The target is a CYTH domain-containing protein from Dolosicoccus paucivorans. Its site is built largely from strands and loops, together with the N-terminal segment, and mixes acidic side chains with aromatic and aliphatic patches.

Target sequence: MLLKEGAHLIETEAKVLLTLQQFTQLKQYFNVEDESFLYQENTYYDTVNSTLKDLRSAFRLRNFKTTSEWTLKQSLNQYDALEINQSNNQPIQPAPSTIEPQWIHLEALQSFFKDHHIDLSTLHKTYQIETYRYWIATPYGDIALDKSQYANITDYEMELEMTNLKEGLIFFNQLLEQFNIPNEPAPKKIARVAQATKRSI

The starting design is a 72-residue helical minibinder: MREAIRRIRQREDMPTLMRKILRQVLHENGDDIAGIIAQLERILPEVQGDPEQRAAVEALLEIFRALERAQR

Computed backbone of the complex, before any changes:
């Protein structure tokens, strides 16, 4: 009944890259209008030694129009991740280059950094991604359709945040087959952003 | 009813925790608004020590109580 482990969330998700054509077909199938997408700006932070990356973790500031959210996400396995979210009542824009320790007041976040001996002052901005997202409710969980922009690249993704792994994967795979979308590995968004940034320099 | 719930899901600036709690209560109760409110009321005392969960539950209670009043 309660969320697992208090402020810690376990998110179970599957995701796939889409071509523009596949993204368009899915928008049509779900009857999604372009003006209905919600904007968010994601800015990621790590140490110069990539300490969070080495812990299979990512730390980000997500800015919305009137609010923002700090998120620590750590991969536990192929589908499951630990998430720790701290909400703020206003955006922090422009996204800062470094982090003021007083911005991070949620005990679960403070404990994560303390337990891994990470000083918040050593975190710096690594990359930023603008995303337009639309949520679709299904009996198996929530689909996110994403159009993301970074450097001079636009890419498209579909994610399913599942309530049950087995049933969710069956549904997800059936949807992929319906639209002829390969369920093949692609570079993680982080890697794609890093590669694109190198080319832009 | 489905339209009202769809609009709730697309609310701008909904915090991640609030969205995940919403997903759970909709999964467990479907369109039973009174059931959703009852579940959220049972959860609220259990999350008093967790400011993020408390705020999310309180916000959802406000939303569904307003929805229940609008249906009368």
């Amino acid at each position: 009944m309660l969320l697992k482990e208090g402020a810690h969330l376990i998110e179970t998700e599957a995701k796939v890259l889409l071509t523009l054509q596949q993204f368009t077909q899915l928008k049509q199938y779900f009857n999604v209008e372009d003006e209905s997408f919600l904007y968010q700006e994601n800015t990621y932070y790590d140490t110069v030694n990539s300490t969070l990356k080495d812990l299979r973790s990512a730390f980000r500031l997500r800015n919305f129009k009137t609010t923002s959210e700090w998120t620590l996400k750590q991969s536990l396995n192929q589908y499951d991740a630990l998430e720790i979210n701290q909400s703020n009542n206003q955006p922090i824009q422009p996204a800062p280059s470094t982090i003021e320790p007083q911005w991070i007041h949620l005990e679960a976040l403070q404990s994560f950094f303390k337990d891994h001996h990470i000083d918040l002052s050593t975190l710096h901005k690594t990359y930023q991604i603008e995303t337009y997202r639309y949520w679709i409710a299904t009996p198996y969980g929530d689909i996110a359709l994403d159009k993301s922009q970074y450097a001079n690249i636009t890419d498209y993704e579909m994610e399913l945040e599942m309530t049950n792994l087995k049933e969710g994967l069956i549904f997800f795979n059936q949807l992929l087959e319906q639209f002829n979308i390969p369920n093949e590995p692609a570079p993680k968004k982080i890697a794609r952003v890093a590669q694109a940034t190198k080319r832009s320099i | 009813m489905r339209e009202a719930i769809r609009r709730i899901r697309q609310r701008e600036d909904m915090p991640t925790l609030m969205r995940k709690i919403l997903r759970q209560v909709l999964h467990e109760n479907g369109d039973d608004i009174a059931g959703i409110i009852a579940q959220l009321e049972r959860i609220l005392p259990e999350v008093q020590g967790d400011p993020e969960q408390r705020a999310a539950v309180e916000a959802l209670l406000e939303i569904f109580r307003a929805l229940e009043r609008a249906q009368r």

Binder helix 1 lies against target Y134, W135 and A137, and the following loop meets target K65. Helix 2 faces the target's acidic E11, E69, E83, D142 and E161, while helices 3 and 4 reach the N-terminal segment. Every complex here is a computed model, and every outcome a prediction rather than a measurement. Each mutant is made from the template, the best design so far.

## Mutant 1: Q24F

Predicted binding with Q24F holds. Binder Q24, in helix 2, only grazes target M1, and the phenylalanine finds no lasting partner. The added hydrophobic surface apparently goes unused, and the edit is dropped.

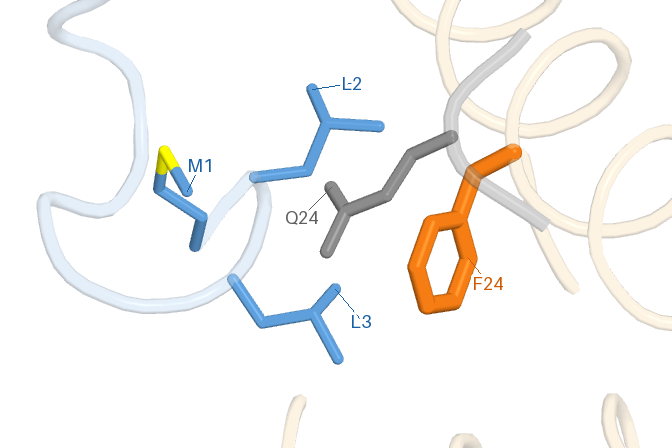
Q24F, with the old side chain in gray, the new one in orange, and target M1, L2 and L3 in blue. Each close-up shows one of several predicted models, with close polar atoms joined by dashes; the text follows the consensus of the predictions, so the two can differ.

## Mutant 2: K20A

Modelled binding after K20A is worse than that of the template. Binder K20, in helix 2, rests against target L9 and forms salt bridges with E11 and E83. With alanine, the binder cannot be placed reliably. Lysine probably suits this spot because it offers a hydrocarbon stem to the leucine and a positive tip to the acids. K20 stays.

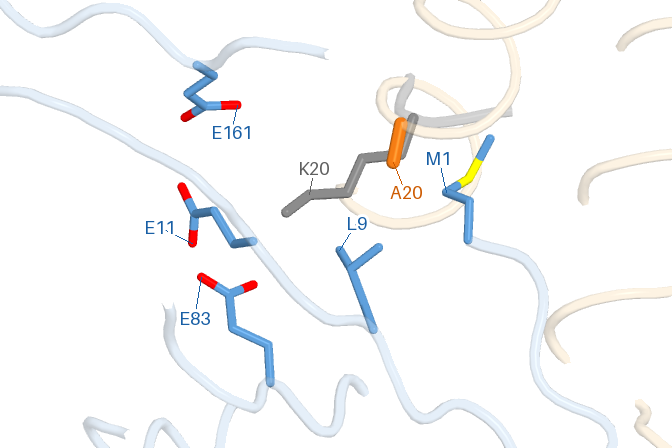
K20A with target L9, E11, E83 and E161.

## Mutant 3: Q10R

In the Q10R mutant, the binder's predicted hold on the target is essentially unchanged. Binder Q10, in helix 1, lies against target Y134 and W135 and hydrogen bonds to the W135 backbone. Arginine stays against Y134 and hydrogen bonds to it and to S36, but gives up W135. The exchange seems to be even, and the template keeps Q10.

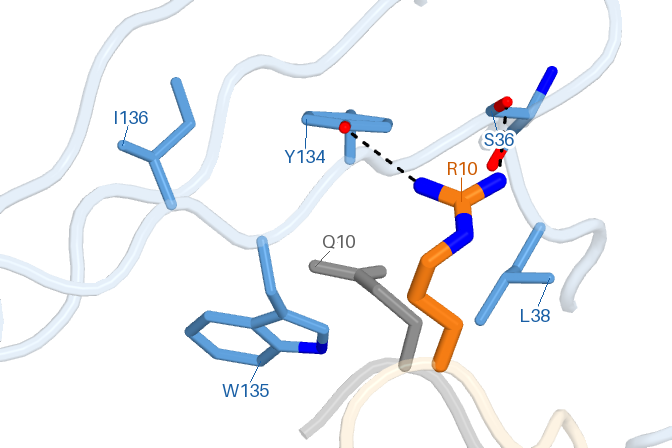
Q10R with target S36, Y134 and W135.

## Mutant 4: Q39K

With Q39K, binding is expected to stay level with the template. Binder Q39, in helix 3, just brushes target M1, and lysine makes no persistent contact, so its charge seems to have nothing to act on. The edit is not kept.

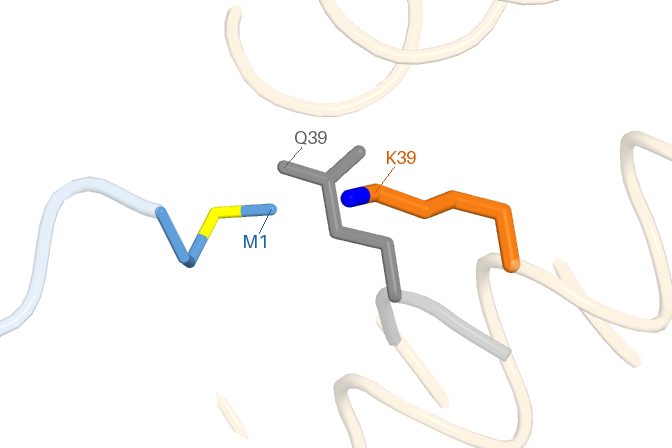
Q39K with target M1.

## Mutant 5: T16L and K20H

Predicted binding with T16L and K20H worsens sharply. In helix 2, binder T16 hydrogen bonds to target E69 through both backbone and side chain and leans on N85, while K20 pairs with target E11 and E83. The mutant yields no dependable bound arrangement. Leucine lacks the hydroxyl, and histidine is shorter than lysine and mostly neutral, so either edit could contribute. Both are discarded.

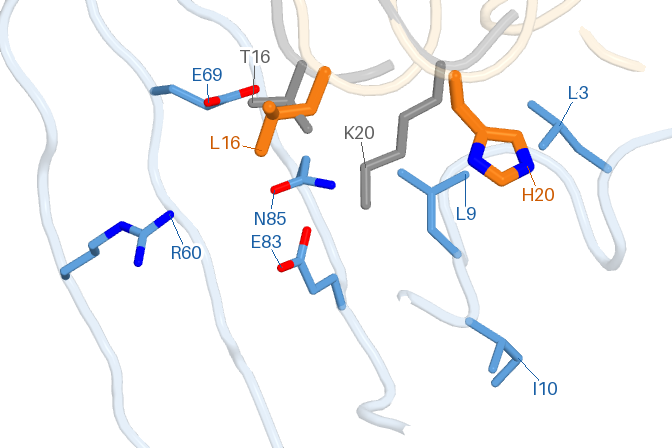
T16L and K20H with target L9, E69, E83 and N85.

## Mutant 6: D13E

Computed binding after D13E is on par with that of the template. Binder D13, in the loop after helix 1, hydrogen bonds to the backbones of target K65 and T66 and to the T66 side chain. The longer glutamate keeps the K65 bond and trades T66 for contact with F64. This loop appears to tolerate some rearrangement. D13 is retained.

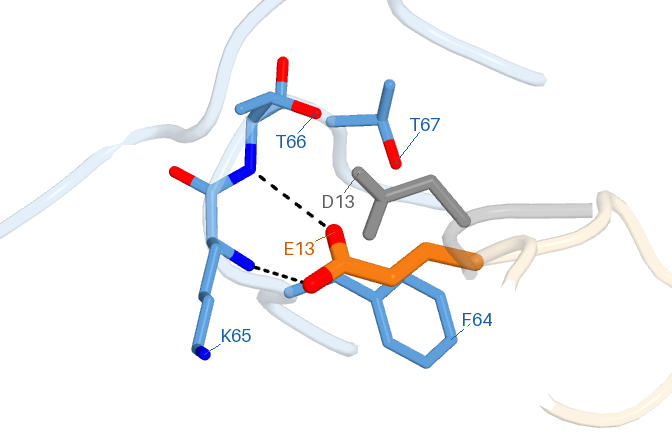
D13E with target F64, K65, T66 and T67.

## Mutant 7: E12D and P51E

In the mutant carrying E12D and P51E, the binder's hold is predicted to be stronger. Binder E12, in the same loop, touches target L38 and forms a salt bridge with K65. The shorter aspartate sits against K65 without that bridge. Binder position 51, in helix 4, has no stable target contact before or after.

Elsewhere, binder R23 gains a salt bridge with target D142, binder Q53 bonds to the target L3 backbone, and binder P15 meets target S87, while binder D13 loses its hydrogen bonds to the target. The interface may have settled differently, but neither edit can be credited alone. Both enter the template.

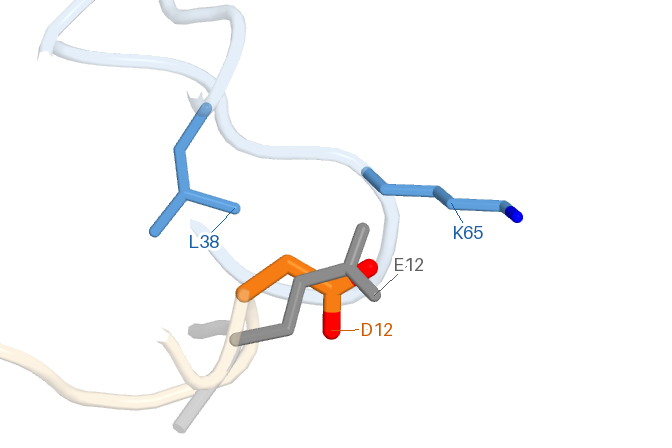
E12D with target L38 and K65.

## Mutant 8: K20D and I43H

With K20D and I43H, binding is expected to fall far below the template's. Binder K20 now contacts target L2 and L9 and pairs with E11, whereas aspartate puts a negative charge near target E11 and E161. In helix 3, binder I43 touches target L3, and histidine touches L2 instead. Charge repulsion is a likely cause, consistent with the earlier losses on replacing K20, though I43H may share the blame. Neither edit is kept.

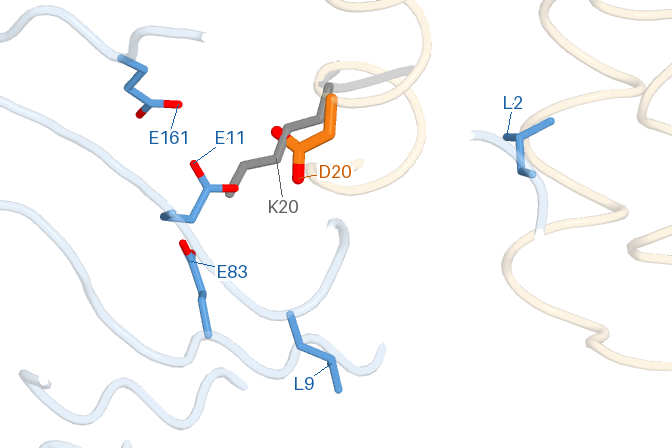
K20D with target L2, L9, E11 and E161.

## Mutant 9: P15S

Predicted binding with P15S improves. Binder P15, just before helix 2, rests on target S87, while serine only skims E69 and S87. Nearby, the backbone of binder D12 gains a hydrogen bond to target T67 as D12 leaves K65. Serine's own contacts do not explain the gain, but removing the rigid proline may let the loop fit better. P15S joins the template.

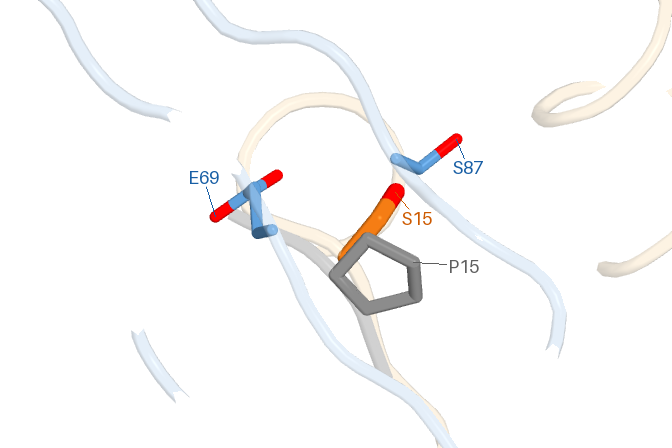
P15S with target E69 and S87.

## Mutant 10: E52L

Modelled binding after E52L matches that of the template. Binder E52, in helix 4, lies against target Q86 and hydrogen bonds to the backbone and side chain of S87. Leucine replaces these with a nonpolar contact to target L106, which may offset the loss. The template keeps E52.

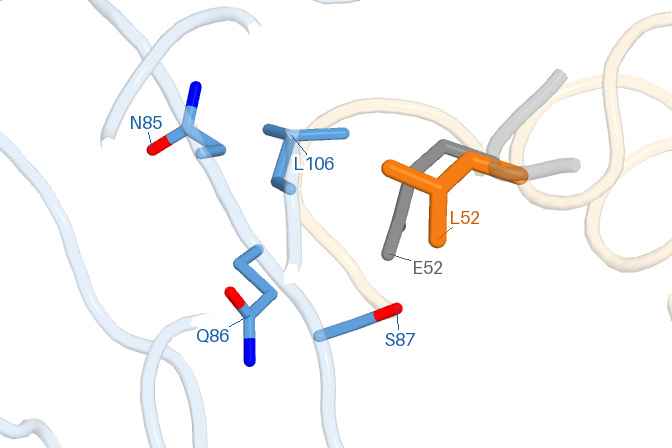
E52L with target Q86, S87 and L106.

## Mutant 11: Q10N

In the Q10N mutant, the binder's computed hold on the target is stronger. Asparagine preserves glutamine's contacts with target Y134 and W135, including the bond to the W135 backbone. Binder R9 now also reaches W135, while binder R23 loses a bond to the target E161 backbone. The same amide on a shorter side chain may seat helix 1 more snugly on the aromatic patch. Q10N is carried forward.

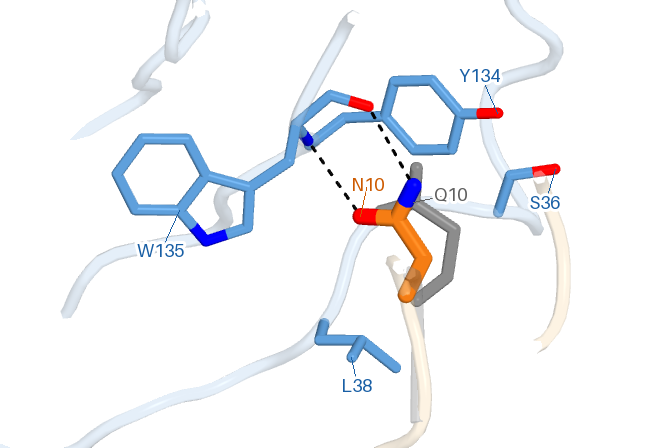
Q10N with target Y134 and W135.

## Mutant 12: A55G

With A55G, binding is expected to remain at the template's level. Binder position 55, in helix 4, does not engage the target with either residue. Glycine tends to loosen helices, but no cost shows here. A55 stays.

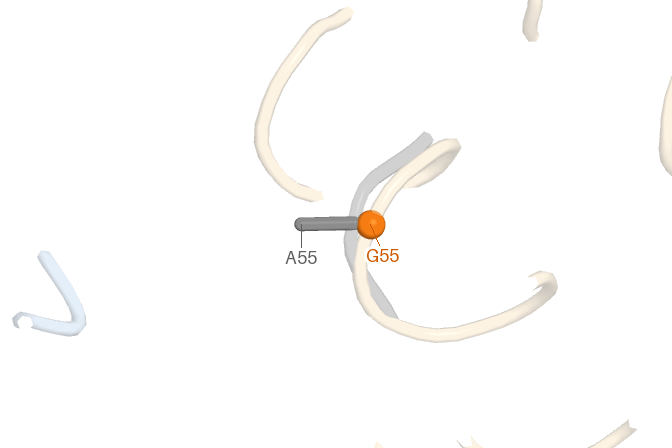
A55G, with no target residue near enough to draw.

## Mutant 13: R19N and E68Q

Predicted binding with R19N and E68Q worsens greatly. Binder R19, in helix 2, lies against target W135 and forms salt bridges with D142 and E161. The short, neutral asparagine hardly reaches W135 and D142. Binder position 68, in helix 4, has no lasting target contact either way. The lost arginine contacts are the likelier cause, although the edits are not tested separately. Both are dropped.

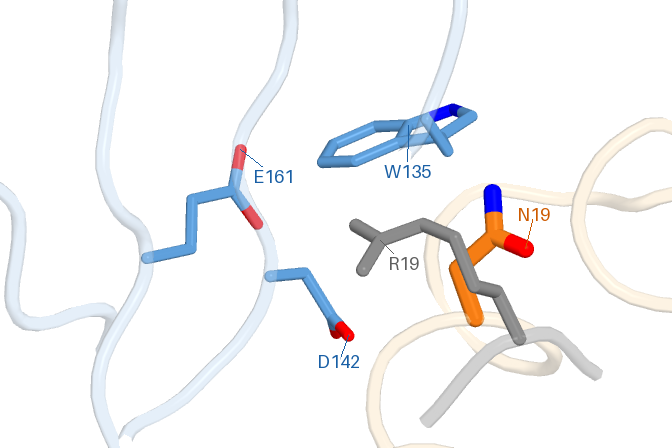
R19N with target W135, D142 and E161.

## Mutant 14: Q39S

Computed binding after Q39S is comparable to that of the template. Neither residue at this helix 3 position holds a target contact. Binder I43 and Q53 pick up contacts with target L3, to no evident benefit, and the template is unchanged.

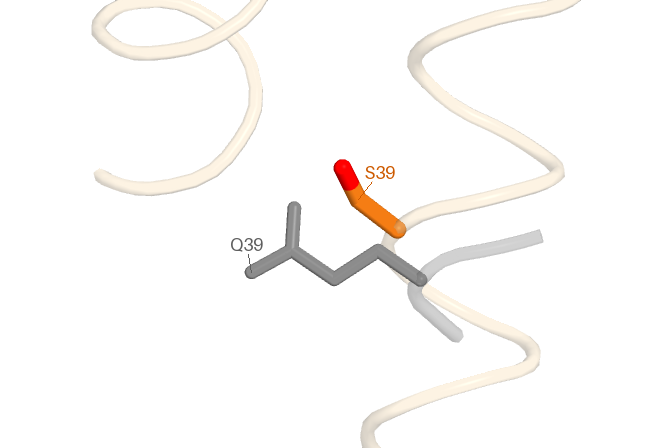
Q39S, with no target residue close enough to show.

## Mutant 15: V57T

In the V57T mutant, the binder's predicted hold is about the same. Threonine resembles valine in shape, and neither makes a sustained target contact from this spot in helix 4, which probably explains the tolerance. V57 is retained.

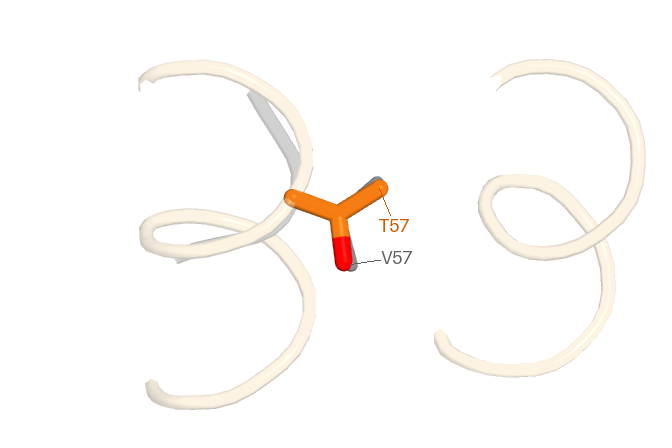
V57T, with no target residue within drawing range.

## Mutant 16: R11W and E51N

With R11W and E51N, binding is expected to decrease steeply relative to the template. Binder loop position 11 only grazes target L38 as either residue, and position 51 still has no steady partner. Binder R9, D12 and R23 lose contact with target W135, L38 and T163 respectively, while binder D12 and D13 engage target K65. The loop may have shifted, but the edited residues' own contacts do not explain so large a loss. Neither edit is kept.

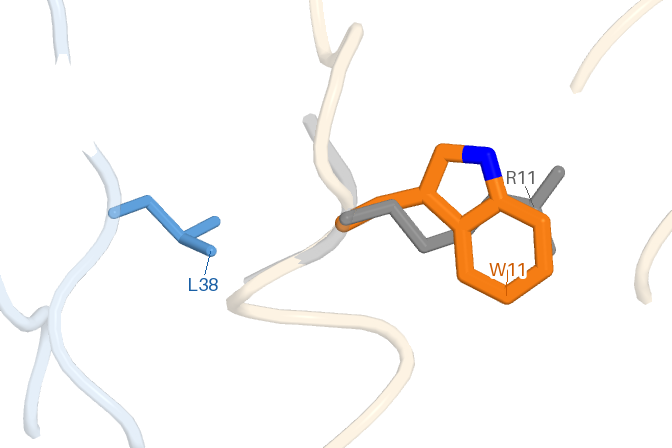
R11W with target L38.

## The resulting design

The best design is mutant 11, which carries Q10N, E12D, P15S and P51E. It is predicted to bind far better than the starting design, and its interface is modelled with confidence.

Final sequence: MREAIRRIRNRDDMSTLMRKILRQVLHENGDDIAGIIAQLERILPEVQGDEEQRAAVEALLEIFRALERAQR

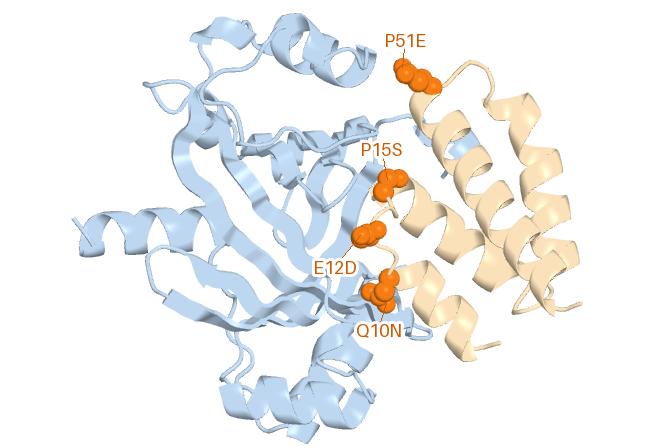
The final complex, with the target in pale blue, the binder in pale orange, and side chains that differ from the start as orange spheres.

## What this target wants

The predictions favor long, positive side chains on binder helix 2, facing the target's acidic strands. Binder R19 spans target W135, D142 and E161, and binder R23 also pairs with D142. Lysine is preferred at binder position 20, although in the final model it retains only its contact with target L9. Binder T16 supplies a small hydroxyl side chain for target E69.

Around this core, the models favor a short amide at binder position 10 against target Y134 and W135, serine over proline at 15, and D12 with E51, which are supported only as a pair. Binder I21 and I43 give nonpolar cover to target L2. Binder position 13 accepts either acid, position 52 accepts glutamate or leucine, and the edits tried at 24, 39, 55 and 57 make little predicted difference.

The predictions argue against shortening or neutralizing binder R19 and K20, and especially against an acid at position 20. They also counsel caution with T16L and with R11W alongside E51N, bearing in mind that every large loss comes from a double mutant.